User: The target is a DUF6958 family protein from Fodinicola.

Target sequence: MRHPAEPEDLDGAVQCLHPDPAKSAPMLDRRLYDLTRAAILDAVPTNGSGLLTASLRTEVARRVPAQAYATVSVGWCTTLVRLDLQARGLLLRVPTEGMPRLLRRPRPRR

Starting nanobody, numbered sequentially along the chain: QVQLVESGGGLVQAGGSLRLSCTASGYTSRILQMAWYRQAPGKERELVAAITTLGSTVYADSVKGRFTISRDNTKNTVSLQMDSLKPEDTAVYYCNAWYFDEADGSIYNFWGQGTQVTVSS

Structure prediction before any mutation:
Amino acid sequence: MRHPAEPEDLDGAVQCLHPDPAKSAPMLDRRLYDLTRAAILDAVPTNGSGLLTASLRTEVARRVPAQAYATVSVGWCTTLVRLDLQARGLLLRVPTEGMPRLLRRPRPRR
Amino acid sequence: QVQLVESGGGLVQAGGSLRLSCTASGYTSRILQMAWYRQAPGKERELVAAITTLGSTVYADSVKGRFTISRDNTKNTVSLQMDSLKPEDTAVYYCNAWYFDEADGSIYNFWGQGTQVTVSS
């Protein structure tokens, strides 16, 4: 199933997606979504063995000012946007042995 | 576990008002989104209104301008003020909440048991 790479705007919120088609996800405030998405896409490599999924929260926290997450969990935002980006095909879960890892798609070409 | 209890349903004449309330209990420090859904007989459950942790709100087009969702984070309560009610608003209304478990890094969705709203003409 294909989803657009850019989320639909819902009155200042984003309806996050889940890569399992039988599951849903909550909405996230647009500002939190945009900051978290940018951080994830910056942190996750396009090649190699990938970034440990368990490390993603730390990588997001290093890239976004702590004030953006003052009243919310970095972990929650990271998890929600990671799942959304997986559902949109921008992040790939490496289906391997050991601890799960992530790669991101390089920029699309026509 | 998160438990959701709705209240405030009932019978009202068209043009009238009701206020629904839903209180979350249990592991409630990480309630991320609360929402109201409704289901009329023979129809699919549909979103009525949602409110995020930061207070962003989303409404179904059919209720915009008539319904107002609000949230009290200190009591983990979401309310739905329903004004200018129409017979078409007759449904079972369900409270819904999303919870994040820091220990396992998972998101969970919880539903209340529902409260009947009946709008007579």

All structures and outcomes here are computed, and none is confirmed by experiment.

Would you expect Q33L/T53L/I107L to help this binder engage the target?

Expert: No, it is predicted to hinder engagement severely. In the starting binder, Gln33 lies against target Pro26 and Met27 and hydrogen-bonds to the Met27 backbone, while Thr53 meets target Val72 and Ile107 meets target Trp76. A leucine side chain cannot make that hydrogen bond, but the variant has no reliable modelled placement, so the cause is uncertain.

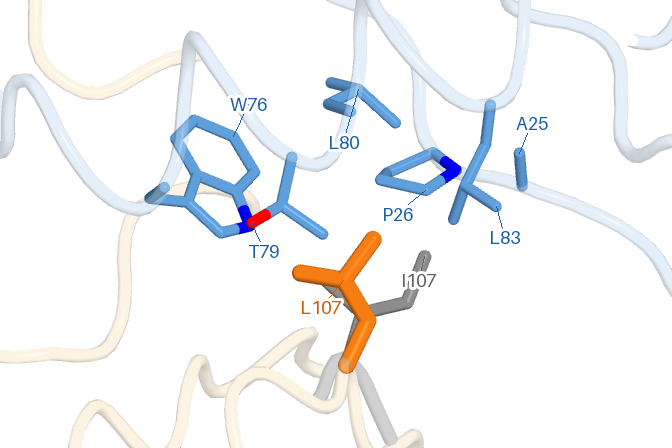
I107L near target Trp76, Thr79 and Leu80, with the old side chain gray, the new one orange and target residues blue. These views use one predicted model apiece and draw its polar contacts as dashes; some don't hold up in repeat predictions, and the text doesn't count them.

User: Is L32Y/Q33H/S56V likely to hurt the interaction?

Expert: Yes, the predicted loss is large. Binder Tyr32 adds target Val72 to its Trp76 contact, but His33 lacks the bond to the target's Met27 backbone, and Val56 trades a hydrogen bond to target Asp29 for contact with Gly12. The salt bridge from binder Glu102 to target Arg57 also disappears. The lost polar contacts may outweigh the added packing.

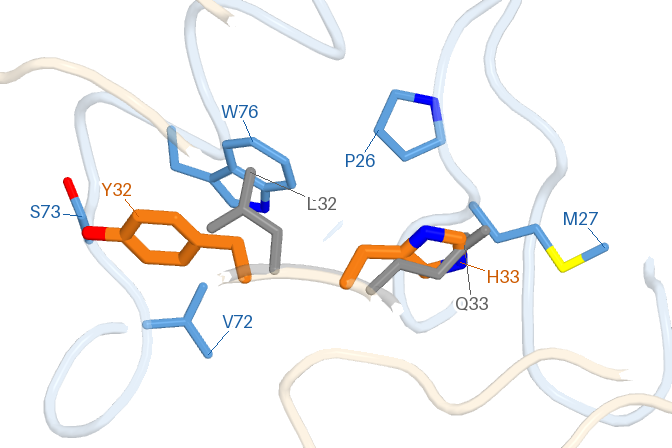
Q33H and L32Y beside target Pro26, Met27, Val72 and Trp76.

User: Does L32P/T53K/S56N improve binding?

Expert: No, predicted binding is much worse, and the contacts don't explain it. Binder Pro32 still meets target Trp76, Lys53 adds target Thr71, and Asn56 keeps the bond to target Asp29 while gaining one to the Gly12 backbone. Proline might strain the binder's first loop, CDR1, but that is conjecture.

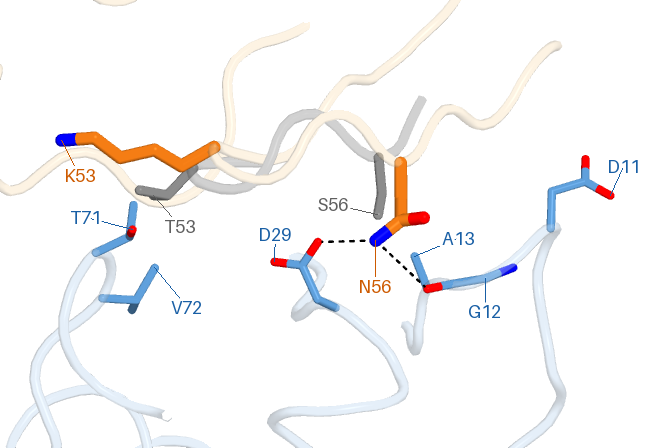
S56N and T53K with target Gly12, Asp29, Thr71 and Val72.

User: Would you expect L54F/V58A/F100I to help?

Expert: No, engagement is expected to suffer badly. In the parent sequence, Leu54 rests on target Asp29 and Leu32, Val58 on target Leu10 and Met27, and Phe100 on target Gly75, Trp76 and Thr79. Reshaping all three hydrophobic side chains may spoil the fit, though no trustworthy complex emerges to show how.

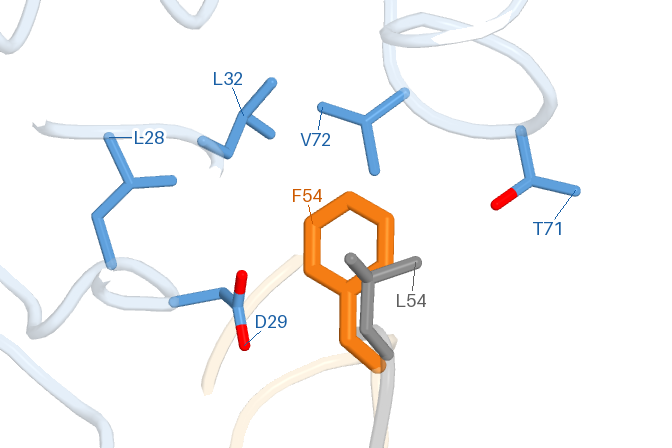
L54F near target Asp29, Leu32 and Val72.

User: Could you tell me whether L32R/I107F is likely to hurt the interaction?

Expert: No, it is actually predicted to help. Binder Arg32 lies against target Trp76, as the leucine does. Where Ile107 reaches only that tryptophan, Phe107 also reaches target Pro26, Thr79, Leu80 and Leu83, and binder Leu54 gains a backbone hydrogen bond to target Asp29. The larger ring plausibly fills a mostly hydrophobic patch along the target helix, although the swaps aren't tested separately. Both carry forward into the parent sequence.

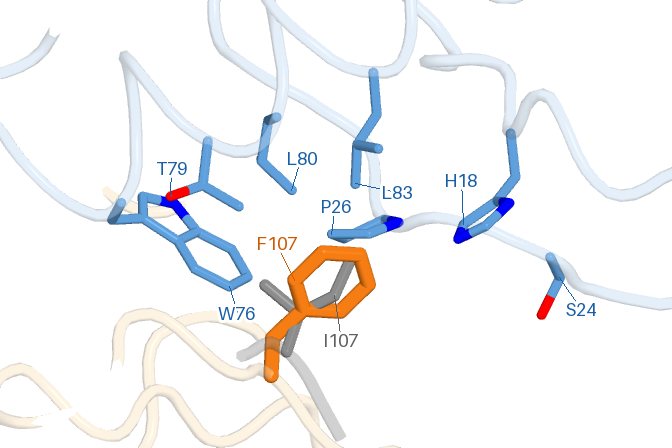
I107F among target Pro26, Trp76, Thr79, Leu80 and Leu83.

User: Does V58K/F100Y/N109D improve binding to the target?

Expert: No, it's roughly neutral in the prediction. Binder Tyr100 gains a hydrogen bond to the target's Gly75 backbone but loses Thr79. Lys58 keeps target Met27 and gives up Leu10, and Asp109 loses the asparagine's faint contact with target Ser24. Gains and losses may cancel, and the parent sequence stays unchanged.

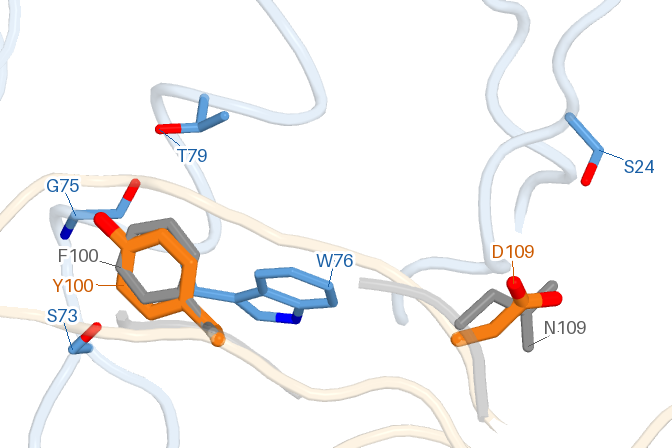
F100Y and N109D with target Ser24, Gly75 and Trp76.

User: Should R32K/V58I/F100Y help the binder engage?

Expert: No, it is predicted to hinder engagement. Binder Lys32 still meets target Trp76, Ile58 exchanges target Leu10 for Ala13, and Tyr100 again bonds to target Gly75. Arginine's flat guanidinium group may suit a tryptophan ring better than lysine's amine does, but the contacts show no clear cause.

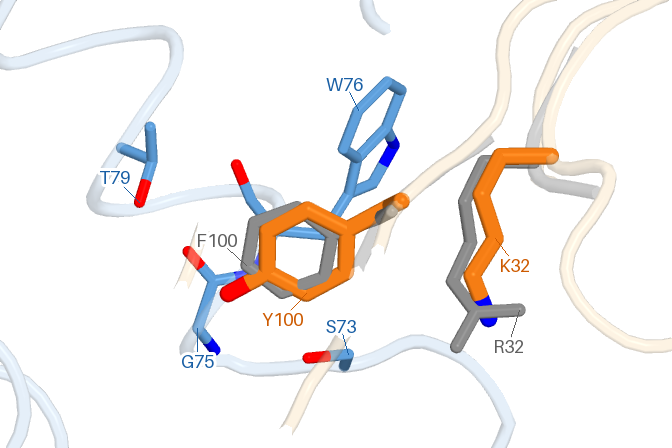
F100Y and R32K beside target Gly75, Trp76 and Thr79.

User: Is Q33H/Y59N likely to weaken the interaction?

Expert: Yes, by a wide predicted margin. Here binder His33 keeps the glutamine's contacts with target Pro26 and Met27, including the hydrogen bond, and Asn59 only grazes target Asp11, as the tyrosine does. These unchanged contacts leave the drop unexplained.

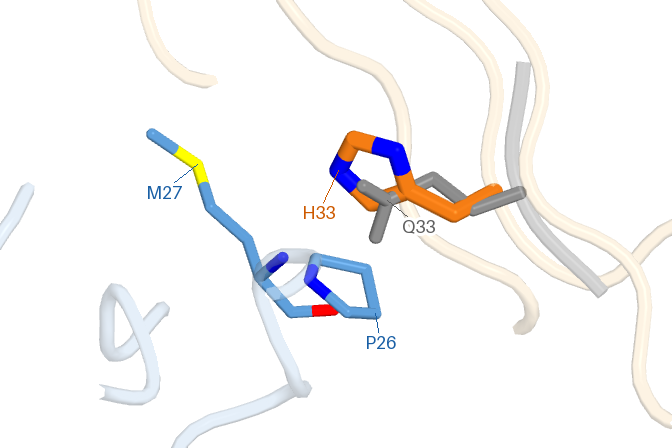
Q33H next to target Pro26 and Met27.

User: Does A50I/W98H improve binding?

Expert: No, computed binding is far worse, with no dependable bound arrangement. In the parent sequence, Trp98 covers the target loop of Ser24, Ala25 and Pro26, while Ala50 just brushes target Met27. Histidine offers that loop less surface, and isoleucine may crowd the methionine. Either could contribute.

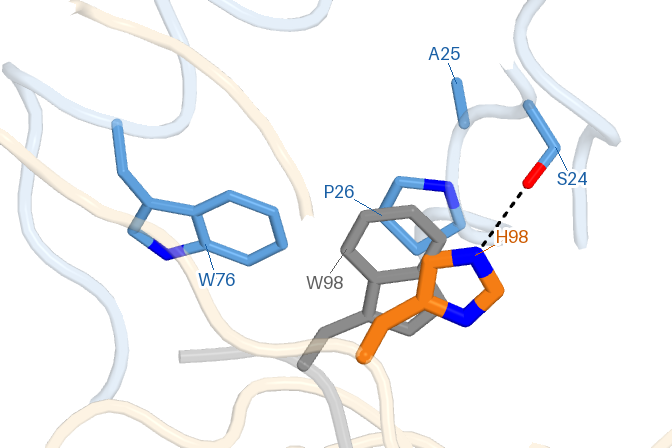
W98H by target Ser24, Ala25 and Pro26.

User: Would you expect T53L/V58K/F100Y to help engagement?

Expert: Yes, it is predicted to help. Binder position 53 gives up a backbone hydrogen bond to target Asp29 and sets its new leucine against Val72, a hydrophobic match. Lys58 leaves target Leu10, keeps Met27 and forms a salt bridge with Asp9, while Tyr100 bonds to the target's Gly75 backbone.

V58K/F100Y is neutral when combined with N109D, so the difference may lie in gaining Leu53, keeping Asn109, or both. T53L/V58K/F100Y joins the parent sequence.

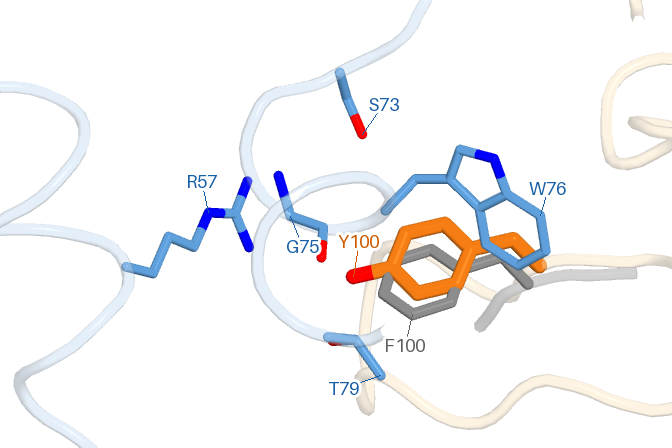
F100Y alongside target Gly75, Trp76 and Thr79.

User: Is S56D/W98M likely to hurt the interaction?

Expert: Yes, it is expected to hurt greatly, and the binder can't be placed with confidence. Ser56 in the parent sequence hydrogen-bonds to target Asp29 and the Gly12 backbone, so an aspartate there could bring two negative charges together. Met98 also removes the broad ring that lies across target Ser24, Ala25 and Pro26.

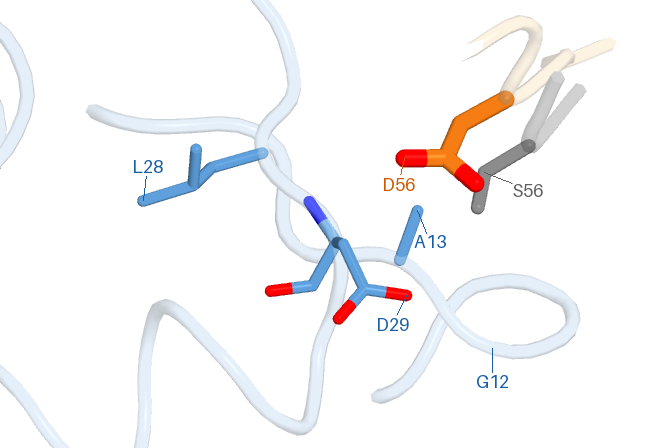
S56D near target Gly12 and Asp29.

User: Does R32V/Y108E improve binding?

Expert: No, modelled binding falls sharply. Binder Val32 keeps target Trp76 and adds Pro26, while position 108 has no lasting target contact before or after. Elsewhere, binder Leu53 leaves target Val72, and Ser56 and Tyr100 lose their hydrogen bonds to the target backbone. That suggests the swaps shift how the loops sit.

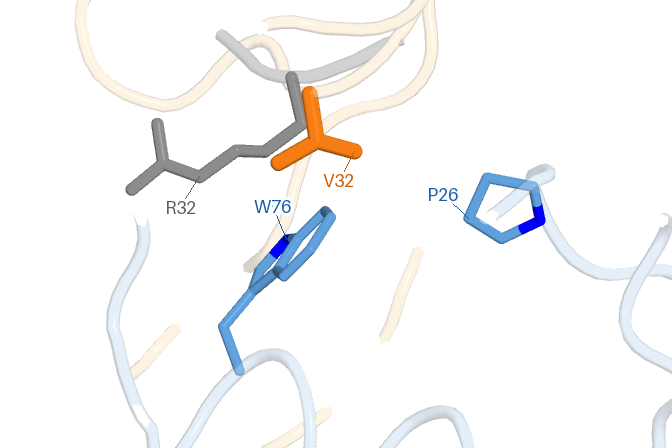
R32V with target Pro26 and Trp76.

User: Would you expect S56G/T57I/Y100R to help this binder?

Expert: No, the prediction is much poorer engagement. Binder Gly56 and Ile57 use their backbones to bond to target Asp29 and Gly12, the serine's former partners. Arg100 keeps target Trp76 but loses both the packing and the bond at Gly75, and binder Glu102 loses its bond to target Ser73. A flexible, charged side chain may fit this stretch of helix less well than a ring.

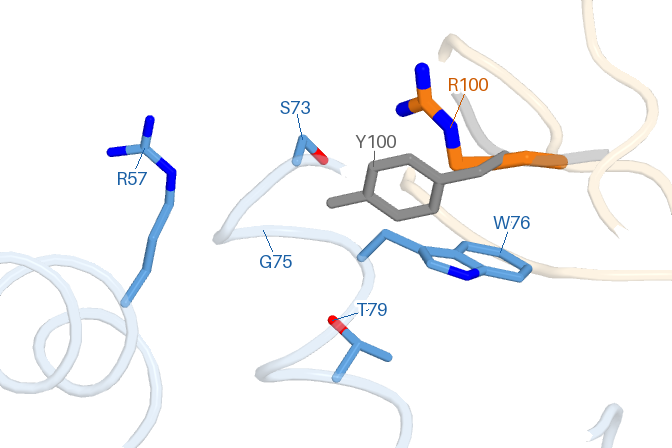
Y100R near target Arg57, Ser73, Gly75 and Trp76.

User: Could you tell me whether E102D/F107N is likely to hurt?

Expert: Yes, the predicted damage is large. The binder's shorter Asp102 keeps the salt bridge to target Arg57 but no longer bonds to Ser73. Asn107 retains only target Trp76, losing Pro26, Thr79, Leu80 and Leu83, as might be expected of a small polar residue on a greasy surface. Binder Lys58 also loses its bridge to target Asp9.

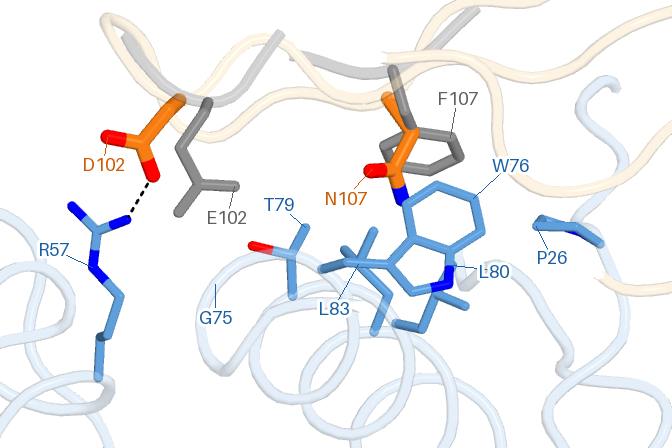
F107N and E102D with target Arg57, Trp76, Leu80 and Leu83.

User: Does R32A/M34L/D104T improve binding?

Expert: No, it makes predicted binding worse. Binder Ala32 still touches target Trp76, and positions 34 and 104 have no stable target contact in either form. Binder Leu53 moves from target Val72 to Trp76, and Phe107 loses target Leu83. Neighbors may be rearranging around the space the arginine leaves, though the other swaps could act indirectly.

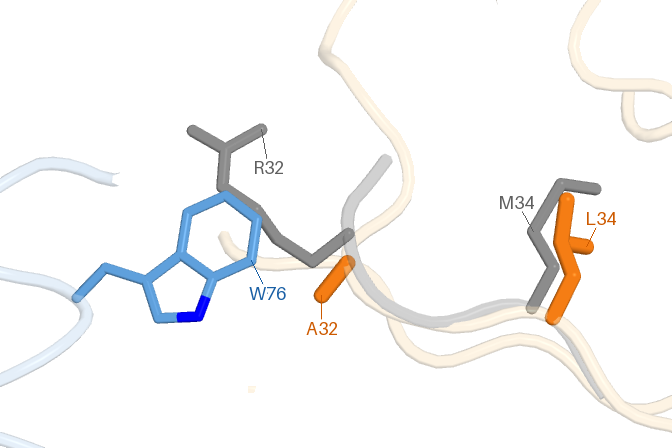
R32A and M34L shown with target Trp76.

User: Should L53T/L54F help the binder engage the target?

Expert: No, it is expected to hinder engagement strongly. Binder Thr53 only skims target Thr71 and Val72, whereas the leucine sits against Val72. Phe54 keeps target Asp29, Thr71 and Val72 and adds the target's Leu32. Lost packing at position 53 is a plausible cause, but so is excess bulk at 54.

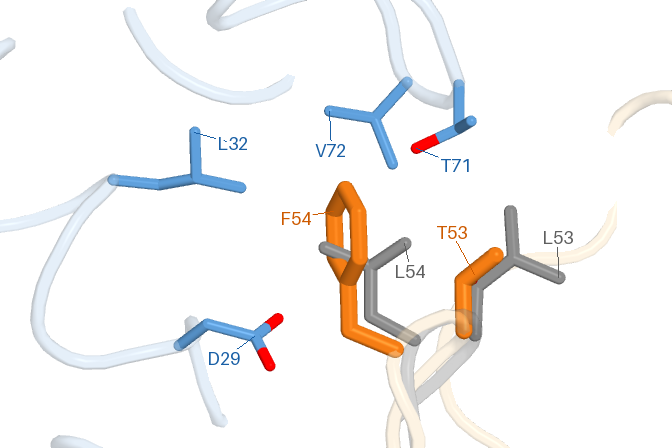
L54F and L53T beside target Asp29, Leu32, Thr71 and Val72.

User: Is L53Q/K58L/Y100T likely to hurt the interaction?

Expert: Yes, the prediction is far worse and gives no credible docked structure. Judging from the parent sequence, Gln53 puts a polar group by target Val72, Leu58 cannot form a salt bridge with target Asp9, and Thr100 removes the ring that lies on target Gly75 and Trp76. Their separate costs are unknown.

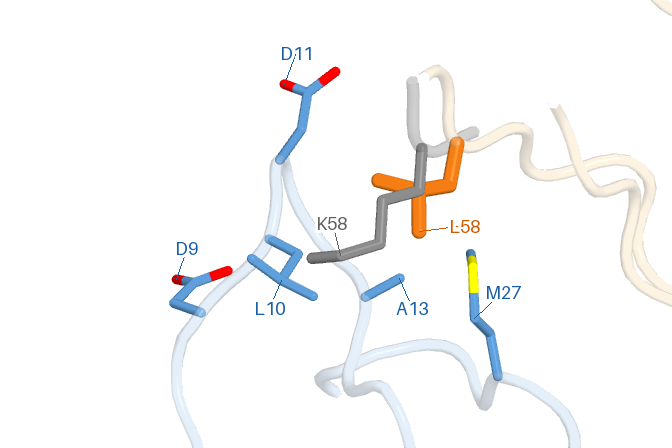
K58L near target Asp9 and Met27.

User: Does A50I/F107Y improve binding to the target?

Expert: No, computed binding is much worse. Binder Ile50 still meets target Met27, and Tyr107 keeps all the phenylalanine's partners, though binder Ser56 loses its bond to target Gly12. The contacts explain little. Burying a hydroxyl near target Leu80 and Leu83 may be costly, or isoleucine may be too large for its site.

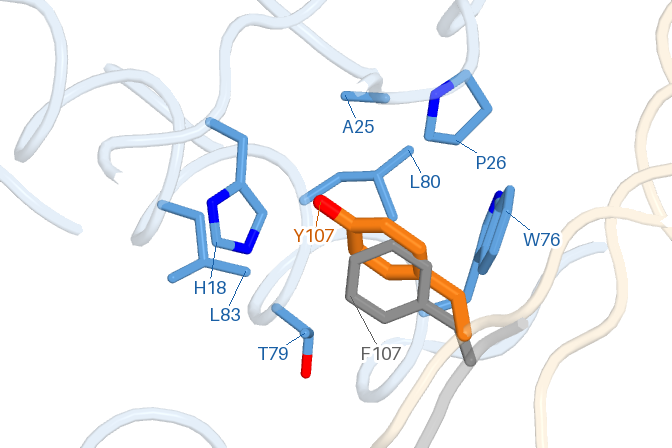
F107Y among target Pro26, Trp76, Thr79, Leu80 and Leu83.

User: Which design comes out best overall?

Expert: The variant carrying L32R/T53L/V58K/F100Y/I107F. It is predicted to bind far better than the starting nanobody, and its interface is modelled with confidence.

Final sequence: QVQLVESGGGLVQAGGSLRLSCTASGYTSRIRQMAWYRQAPGKERELVAAITLLGSTKYADSVKGRFTISRDNTKNTVSLQMDSLKPEDTAVYYCNAWYYDEADGSFYNFWGQGTQVTVSS

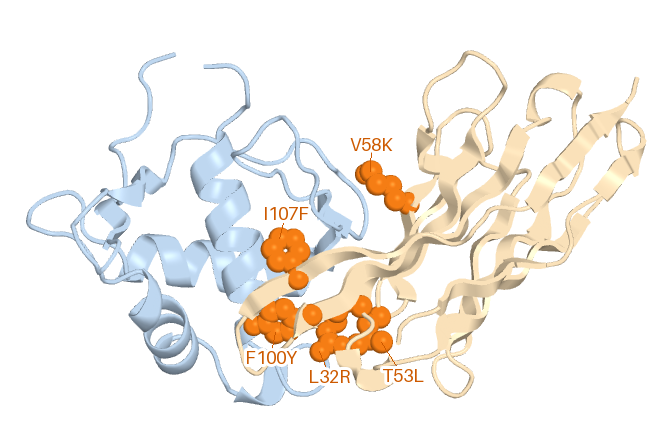
The whole final complex, with the target pale blue, the binder pale orange and the side chains that differ from the start as orange spheres.

User: What does this target want from a binder?

Expert: The predictions favor aromatic side chains in the binder's CDR3 loop. Phe107 covers target Pro26 and the helix face from Trp76 to Leu83, Trp98 lies across target Ser24 to Pro26, and Tyr100 rests on target Gly75 and Trp76 with a hydrogen bond to the backbone. They also favor arginine at binder position 32 against target Trp76, and leucines at 53 and 54 by target Val72.

Around that packing, the preferred design matches polar partners: binder Gln33 with the target's Met27 backbone, Thr52 and Ser56 with target Asp29, Lys58 with target Asp9, and Glu102 with target Arg57 and Ser73.

The predictions disfavor variants that shrink or remove the rings at binder positions 98, 100 and 107, add polarity at 107, add bulk at 50 or 54, replace Gln33, or put an acid at 56 near target Asp29. Every variant combines several swaps, so these preferences at single positions remain inferences.